Nanobody variants against the ribosomal processing protease Prp

The target is the cysteine protease Prp from Eubacteriales: MICVRLYFKNYNLYRFRVEGHANYSRHGSDIVCAGVSTLVLTTINSIDAFLDETISINEQDEKKGIIDCTFLERENGVYNAQTTILLKSMVLGLESIEQKYGEYISIKKLKPKDFR

The binder is a nanobody, which starts as: QVQLVESGGGLVQAGGSLRLSCAASGRTDGIGLMGWYRQAPGKQRELVAAILGRRITDYGDFVKGRFTISRGNAKNTVYLQMNSLSVEDTAVYYCAAGYRDLFNLPMATESKYAYWGQGTQVTVSS

Backbone model:
């Protein structure tokens, strides 16, 4: 099961966590894992390559399938519109995968009051 | 094809600071992953800090905010600012570099670093 946590502040994504493995295929290509990995990694790399965002990796583990990162300027309330579009594109893709493969991926959207 | 040269190591008192630098030379086109590893006698080599692209960073858990990796104005130079040093930080520090690609995350996996420096000794005395 892939678990995605999306952290929002003032209706803007500032952190996300992706963890786990989908068990869609027991021994081979895992179409859900491949789709999620490519989408998330392409988004992170596109933001770094094209935009001025400070991306802090909170946790990463290749064996456990963990990527947890924070966009530091967004955490402090500075929302670049181009970064926002790229993150919305990533979320749209993740939600589309969840809609089709909901037994293998779960997305949770979190707001500040959920942390208290 | 790529040579990495570390500098800035040495002897320092506990609580002190050091700044390591690493310069890459040779065929550096496509280098985008750079990092610092350390190895103390009898211990496994471990990630200290890594930087991917312009501003994606990661640190070993033991760093606890004491160290900072940064890129210099030169494209293929990285620095490691080390503050609040303790005797446990005594080790050989190695610069490492890898090619930028889509799958560089996670950054701690040593096989992602194709080139390694000779190392620079950091010794922290009490």
């Amino acid at each position: 099961m892939i678990c995605v946590r999306l952290y929002f502040k003032n209706y803007n994504l500032y952190r996300f966590r992706v963890e786990g493995h989908a068990n869609y295929s027991r021994h081979g290509s895992d179409i859900v894992c491949a789709g999620v990995s490519t989408l998330v990694l392409t988004t992170i790399n596109s933001i770094d390559a094209f935009l001025d965002e400070t991306i802090s990796i909170n946790e990463q583990d290749e064996k456990k399938g963990i990527i947890d990162c924070t966009f530091l300027e967004r955490e402090n309330g500075v929302y670049n519109a181009q970064t926002t579009i790229l993150l919305k594109s990533m979320v749209l893709g993740l939600e589309s995968i969840e809609q089709k493969y909901g037994e293998y991926i779960s997305i949770k959207k979190l707001k500040p009051k959920d942390f208290r | 094809q790529v040579q990495l040269v570390e500098s800035g190591g040495g002897l320092v008192q506990a609580g002190g600071s050091l700044r390591l630098s690493c310069a890459a030379s040779g065929r550096t086109d496509g280098i985008g992953l750079m990092g610092w590893y350390r190895q103390a006698p009898g211990k496994q080599r471990e990630l200290v800090a890594a930087i991917l692209g312009r501003r994606i960073t990661d640190y070993g858990d033991f760093v606890k905010g004491r160290f900072t990796i940064s890129r210099g104005n030169a494209k293929n130079t990285v620095y490691l600012q080390m503050n609040s040093l303790s005797v446990e930080d005594t080790a050989v520090y190695y610069c490492a570099a890898g090619y930028r690609d889509l799958f560089n995350l996670p950054m701690a996996t040593e096989s992602k670093y194709a080139y390694w420096g000779q190392g620079t000794q950091v010794t922290v005395s009490s």

The structures and all effects on binding are a model's predictions, untested by any assay. Numbering is sequential along each chain, with no antibody scheme.

Let's look at the site. The target offers a helix carrying L41, I44, N45 and D48, an acidic loop around D52, and a strand running from I55 toward E62. The binder's CDR2 loop pairs with that strand and sets its R54 and R55 among the acidic residues, while CDR3 reaches from the helix across to target Q60 and E62. Each trial makes one or more swaps in the binder, starting from the running best.

Trial 1 combines G to D at position 53, L to V at 105 and M to G at 107, and ranks worse. Binder L105 had rested against target L41, I44 and I57, and binder G53 had grazed target D48. A shorter hydrophobic side chain could hurt, as could an acid beside an acid, but the variant has no reliable pose to inspect.

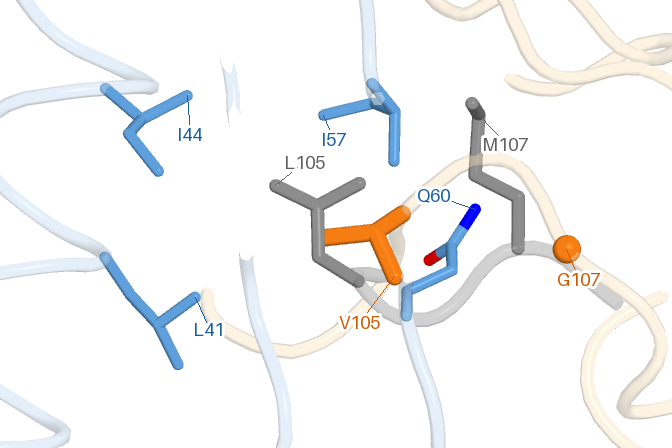
L to V at 105 and M to G at 107 near target L41, I44, I57 and Q60, overlaid on the earlier pose, with old side chains gray, new ones orange and target residues blue. These views use one predicted model apiece and draw its polar contacts as dashes; some don't hold up in repeat predictions, and the text doesn't count them.

Trial 2 takes R to F at position 55, D to W at 58 and L to V at 105. Predicted binding is essentially unchanged. The binder shifts, giving up salt bridges to target D52 and E73 and the hydrophobic packing of its residue 105. New contacts may compensate: the phenylalanine lies against target I55, and the tryptophan hydrogen bonds to target E62. We keep the starting design.

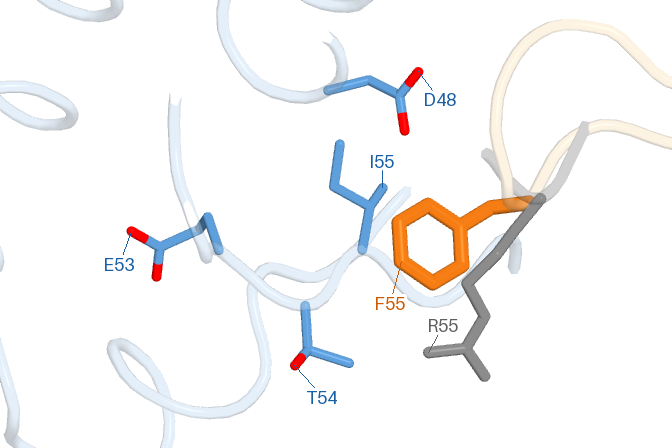
R to F at 55 near target D48, E53, T54 and I55, with the old binder overlaid on the new pose.

Trial 3, T to V at position 57, ranks far better. Valine keeps threonine's backbone hydrogen bonds to target I55 and I57, and adds packing against target S56. Both side chains are beta-branched and suit a strand, so the gain plausibly comes from a methyl fitting this spot better than a hydroxyl. This becomes the running best.

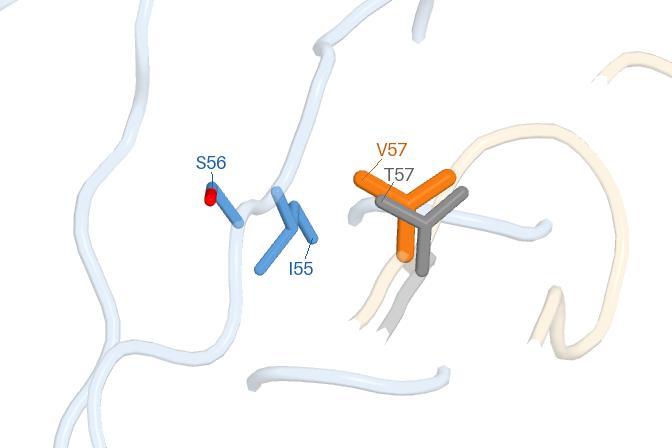
T to V at 57 beside target I55 and S56.

In trial 4, R to S at position 54, R to E at 55 and L to F at 105 come out far behind in the prediction. The arginines had formed salt bridges with target D52 and E73. Removing them and adding an acid probably suits this negative patch poorly, though the variant cannot be placed with confidence and the phenylalanine may also matter.

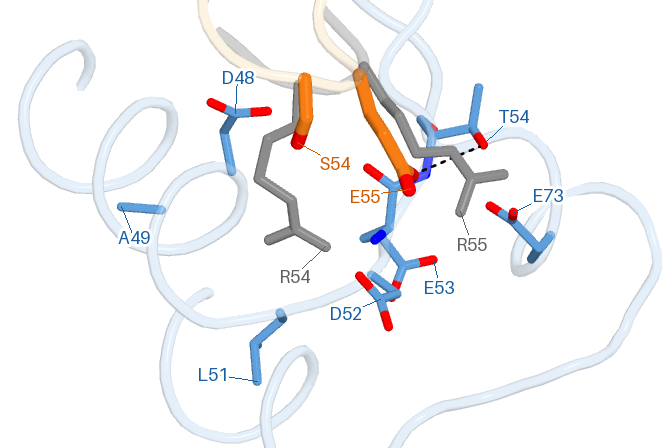
R to S at 54 and R to E at 55 near target D48, D52 and E73.

Trial 5, K to H at position 112, is predicted to be deleterious. The lysine paired with target E62 in the starting design, but has no persistent contact in the running best, and histidine makes none either. The contacts don't explain this result.

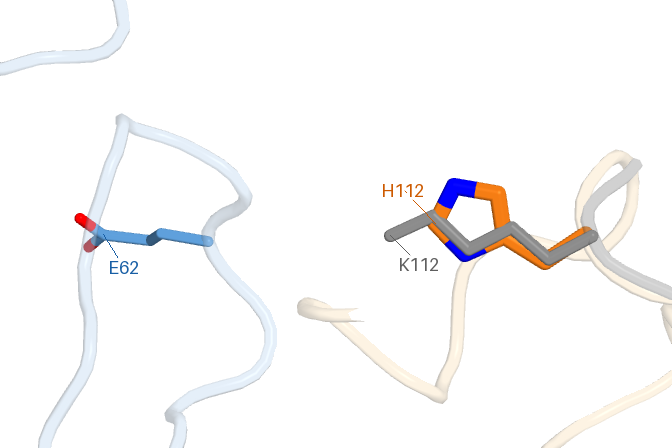
K to H at 112, shown with target E62.

Trial 6 brings R to L at position 54, V to S at 57 and R to Y at 100. Predicted binding is greatly reduced, and no dependable pose emerges. The old side chains supplied salt bridges to target D52 and D48 and packing against target S56, and we cannot divide the cost among them.

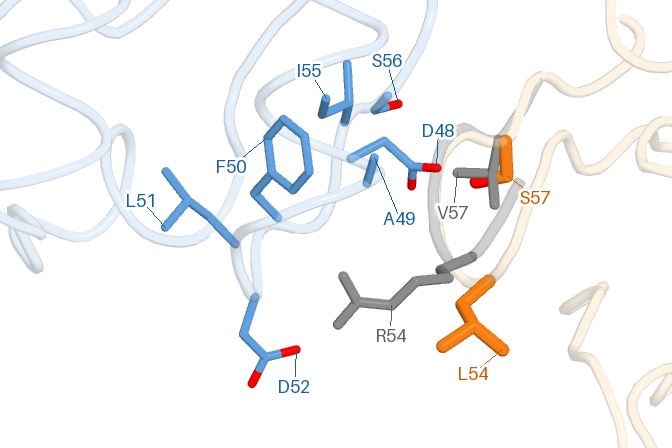
R to L at 54 and V to S at 57, overlaid on the earlier pose, near target D48, D52 and S56.

Trial 7, D to E at position 58, is predicted to be neutral. The longer acid still touches target I57 and trades a hydrogen bond to target Q60 for packing against it, apparently an even exchange. Aspartate stays.

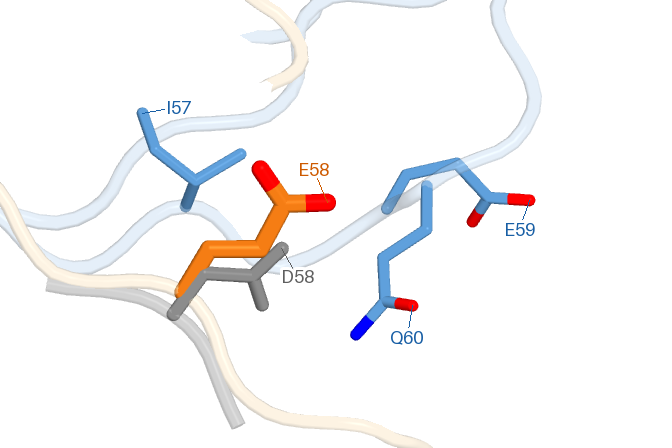
D to E at 58 near target I57, E59 and Q60.

Trial 8, L to N at position 52, is predicted to destabilize the complex strongly. Leucine only brushed target D48. Asparagine finds a hydrogen bond to target E62, but the binder moves, and its R55 loses hold of target T54 and E73. The leucine may therefore act indirectly, keeping CDR2 in position.

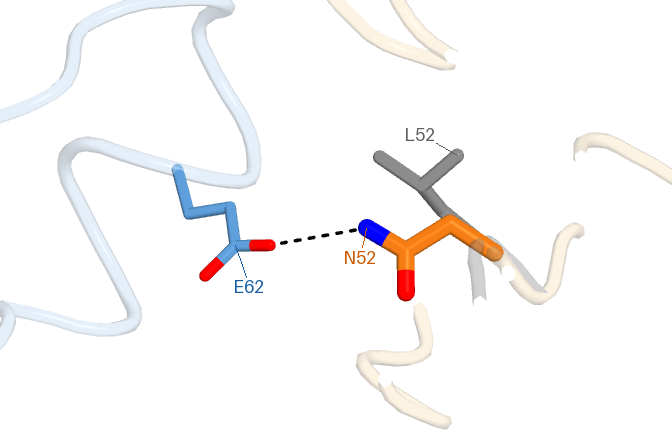
L to N at 52 with target E62, the old binder overlaid on the new pose.

With trial 9, R to F at position 54, the design ranks far worse. The residue's backbone still hydrogen bonds to target D48. But arginine's side chain also bonded to the backbone of target D48, A49 and L51 and paired with target D52. A phenyl ring has neither the donors nor the charge, which likely accounts for the drop.

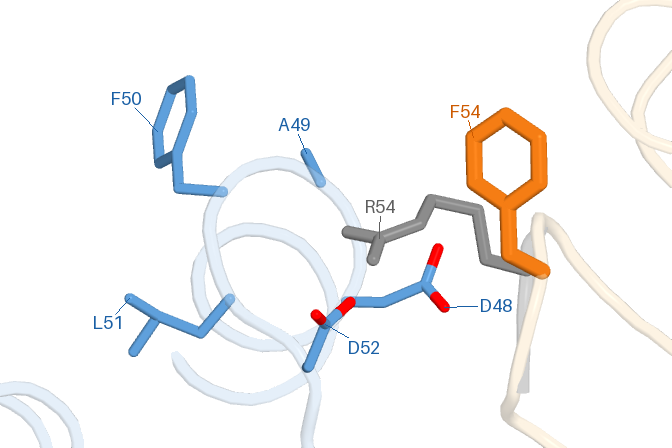
R to F at 54 near target D48, A49, L51 and D52.

Trial 10 joins R to Y at position 54, R to H at 55 and I to Y at 56, and falls far behind in the prediction. It removes the arginines and enlarges a residue that nestled among target I44, D48, I55 and I57. Lost charge and crowding are both plausible, but there is no trustworthy pose to check.

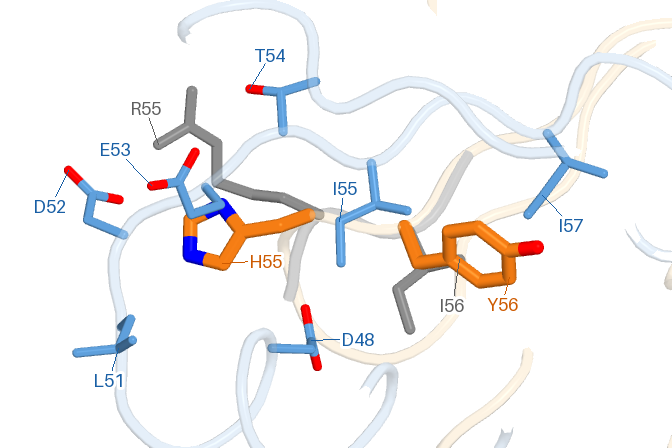
R to H at 55 and I to Y at 56, overlaid on the earlier pose, near target D48, T54, I55 and I57.

Trial 11, P to D at position 106, is predicted to stabilize the complex. Proline lay against target Q60, D61 and E62, whereas aspartate makes a backbone hydrogen bond to that Q60. Binder L102 and N104 also gain hydrogen bonds, to target N45 and E62 respectively. Removing proline's ring frees a backbone NH and may let CDR3 settle differently. We carry this swap forward.

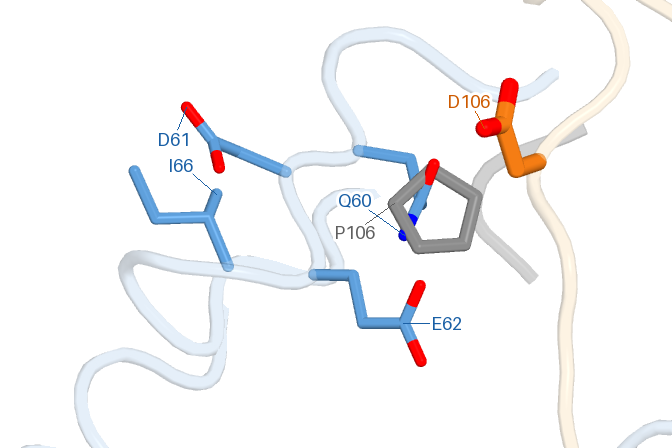
P to D at 106 near target Q60, D61 and E62.

In trial 12, L to A at position 105, predicted binding is sharply reduced. Leucine sat against target L41, I44 and I67. The variant's placement is uncertain, but a lone methyl is probably too small to cover that hydrophobic patch.

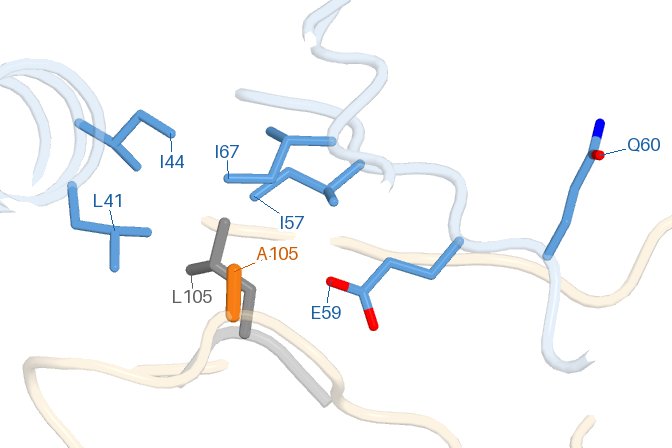
L to A at 105 near target L41, I44, I57 and I67.

Trial 13, R to S at position 55, is predicted to be highly deleterious. Serine touches target T54 and hydrogen bonds to the backbone of target I55, but the salt bridge to target E73 is gone. The pose shifts, and binder R54 loses its hydrogen bonds to target D48 and L51. Arginine seems to steady its neighbour; when it was replaced in trial 2, other new contacts may have covered the loss.

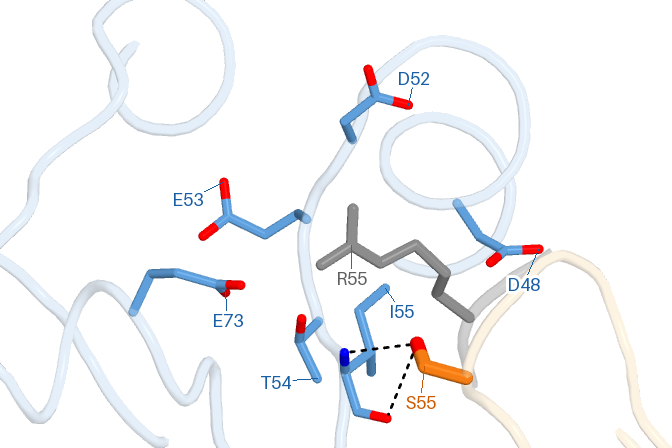
R to S at 55 near target D48, T54, I55 and E73.

Trial 14 makes R to K at position 54, D to R at 58 and N to S at 104, and comes out ahead in the prediction. Lysine preserves the salt bridge to target D52 and the bonds to the backbone of target D48 and L51, adding contact with target A49. The new arginine still touches target I57, and serine still bonds to target E62, although binder F103 and D106 lose contacts. Extra positive charge may suit this acidic surface, but no single swap can take the credit. All three enter the running best.

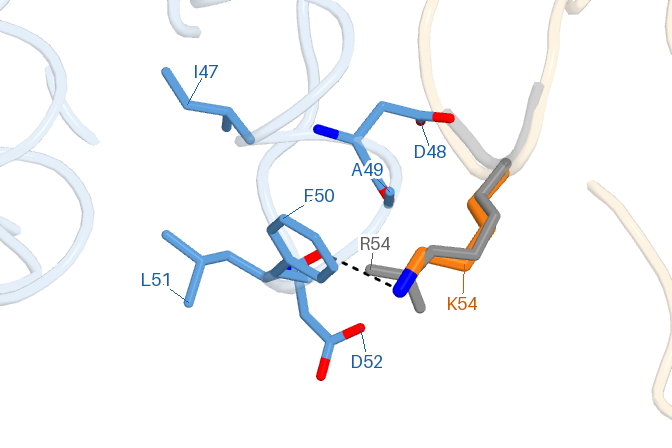
R to K at 54 near target D48, A49, L51 and D52.

Trial 15, R to H at position 100, ranks about the same. Arginine's hydrogen bond to target N45 and salt bridge to target D48 give way to a glancing contact with N45, and binder S104 loses its bond to target E62. Those interactions appear dispensable here, but the swap is not kept.

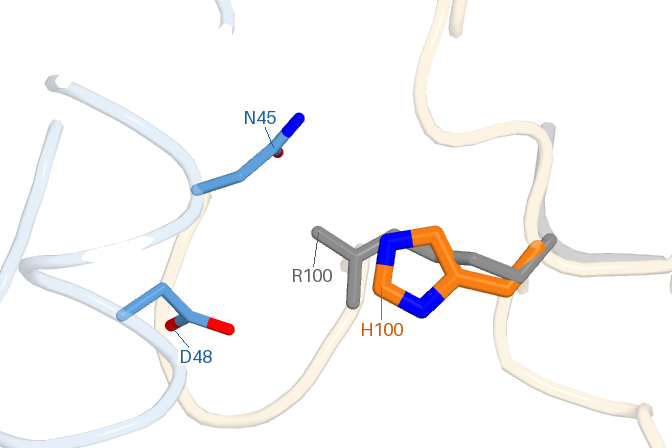
R to H at 100 beside target N45 and D48.

Trial 16 combines R to M at position 55, R to I at 58 and R to S at 100, and ranks far worse. Methionine retains the backbone hydrogen bonds and isoleucine still meets target I57, but serine has no lasting contact, and the salt bridges to target E73 and D48 vanish. Shedding so much positive charge at once is a likely cause.

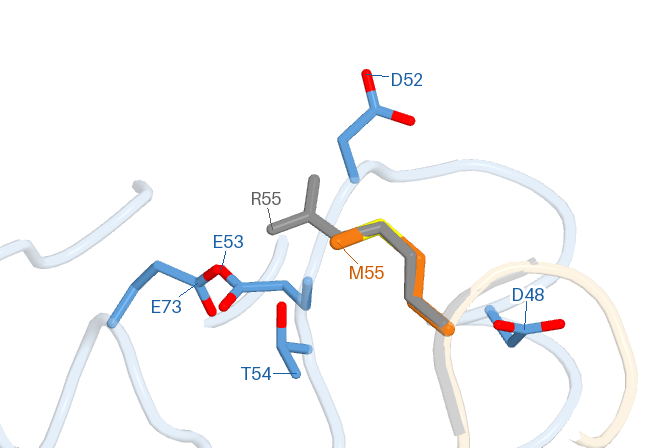
R to M at 55 near target D52, E53, T54 and E73.

The best design overall comes from trial 14 and ranks far better than the start. It carries K54, V57, R58, S104 and D106: QVQLVESGGGLVQAGGSLRLSCAASGRTDGIGLMGWYRQAPGKQRELVAAILGKRIVRYGDFVKGRFTISRGNAKNTVYLQMNSLSVEDTAVYYCAAGYRDLFSLDMATESKYAYWGQGTQVTVSS

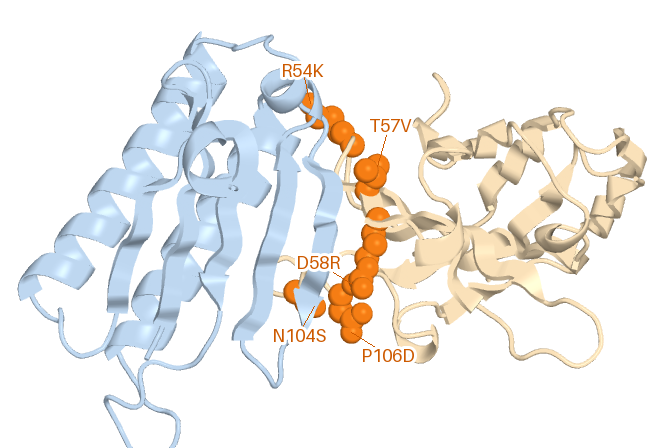
The final complex, with the target pale blue, the binder pale orange and side chains that differ from the start as orange spheres.

So what does this target want? In the binder's CDR2, the predictions favor lysine or arginine at 54, facing the helix end and target D52, and arginine at 55, reaching target E73. They favor isoleucine at binder position 56 and valine at 57 along the target's strand, with leucine retained at 52. In CDR3, they favor leucine at 105 on the hydrophobic patch, and aspartate over proline at 106. Binder positions 58 and 100 look more tolerant. The swaps they warn against are phenylalanine at 54, very small side chains at 55 or 105, asparagine at 52, histidine at 112, and combinations that strip positive charge from the face meeting this acidic site.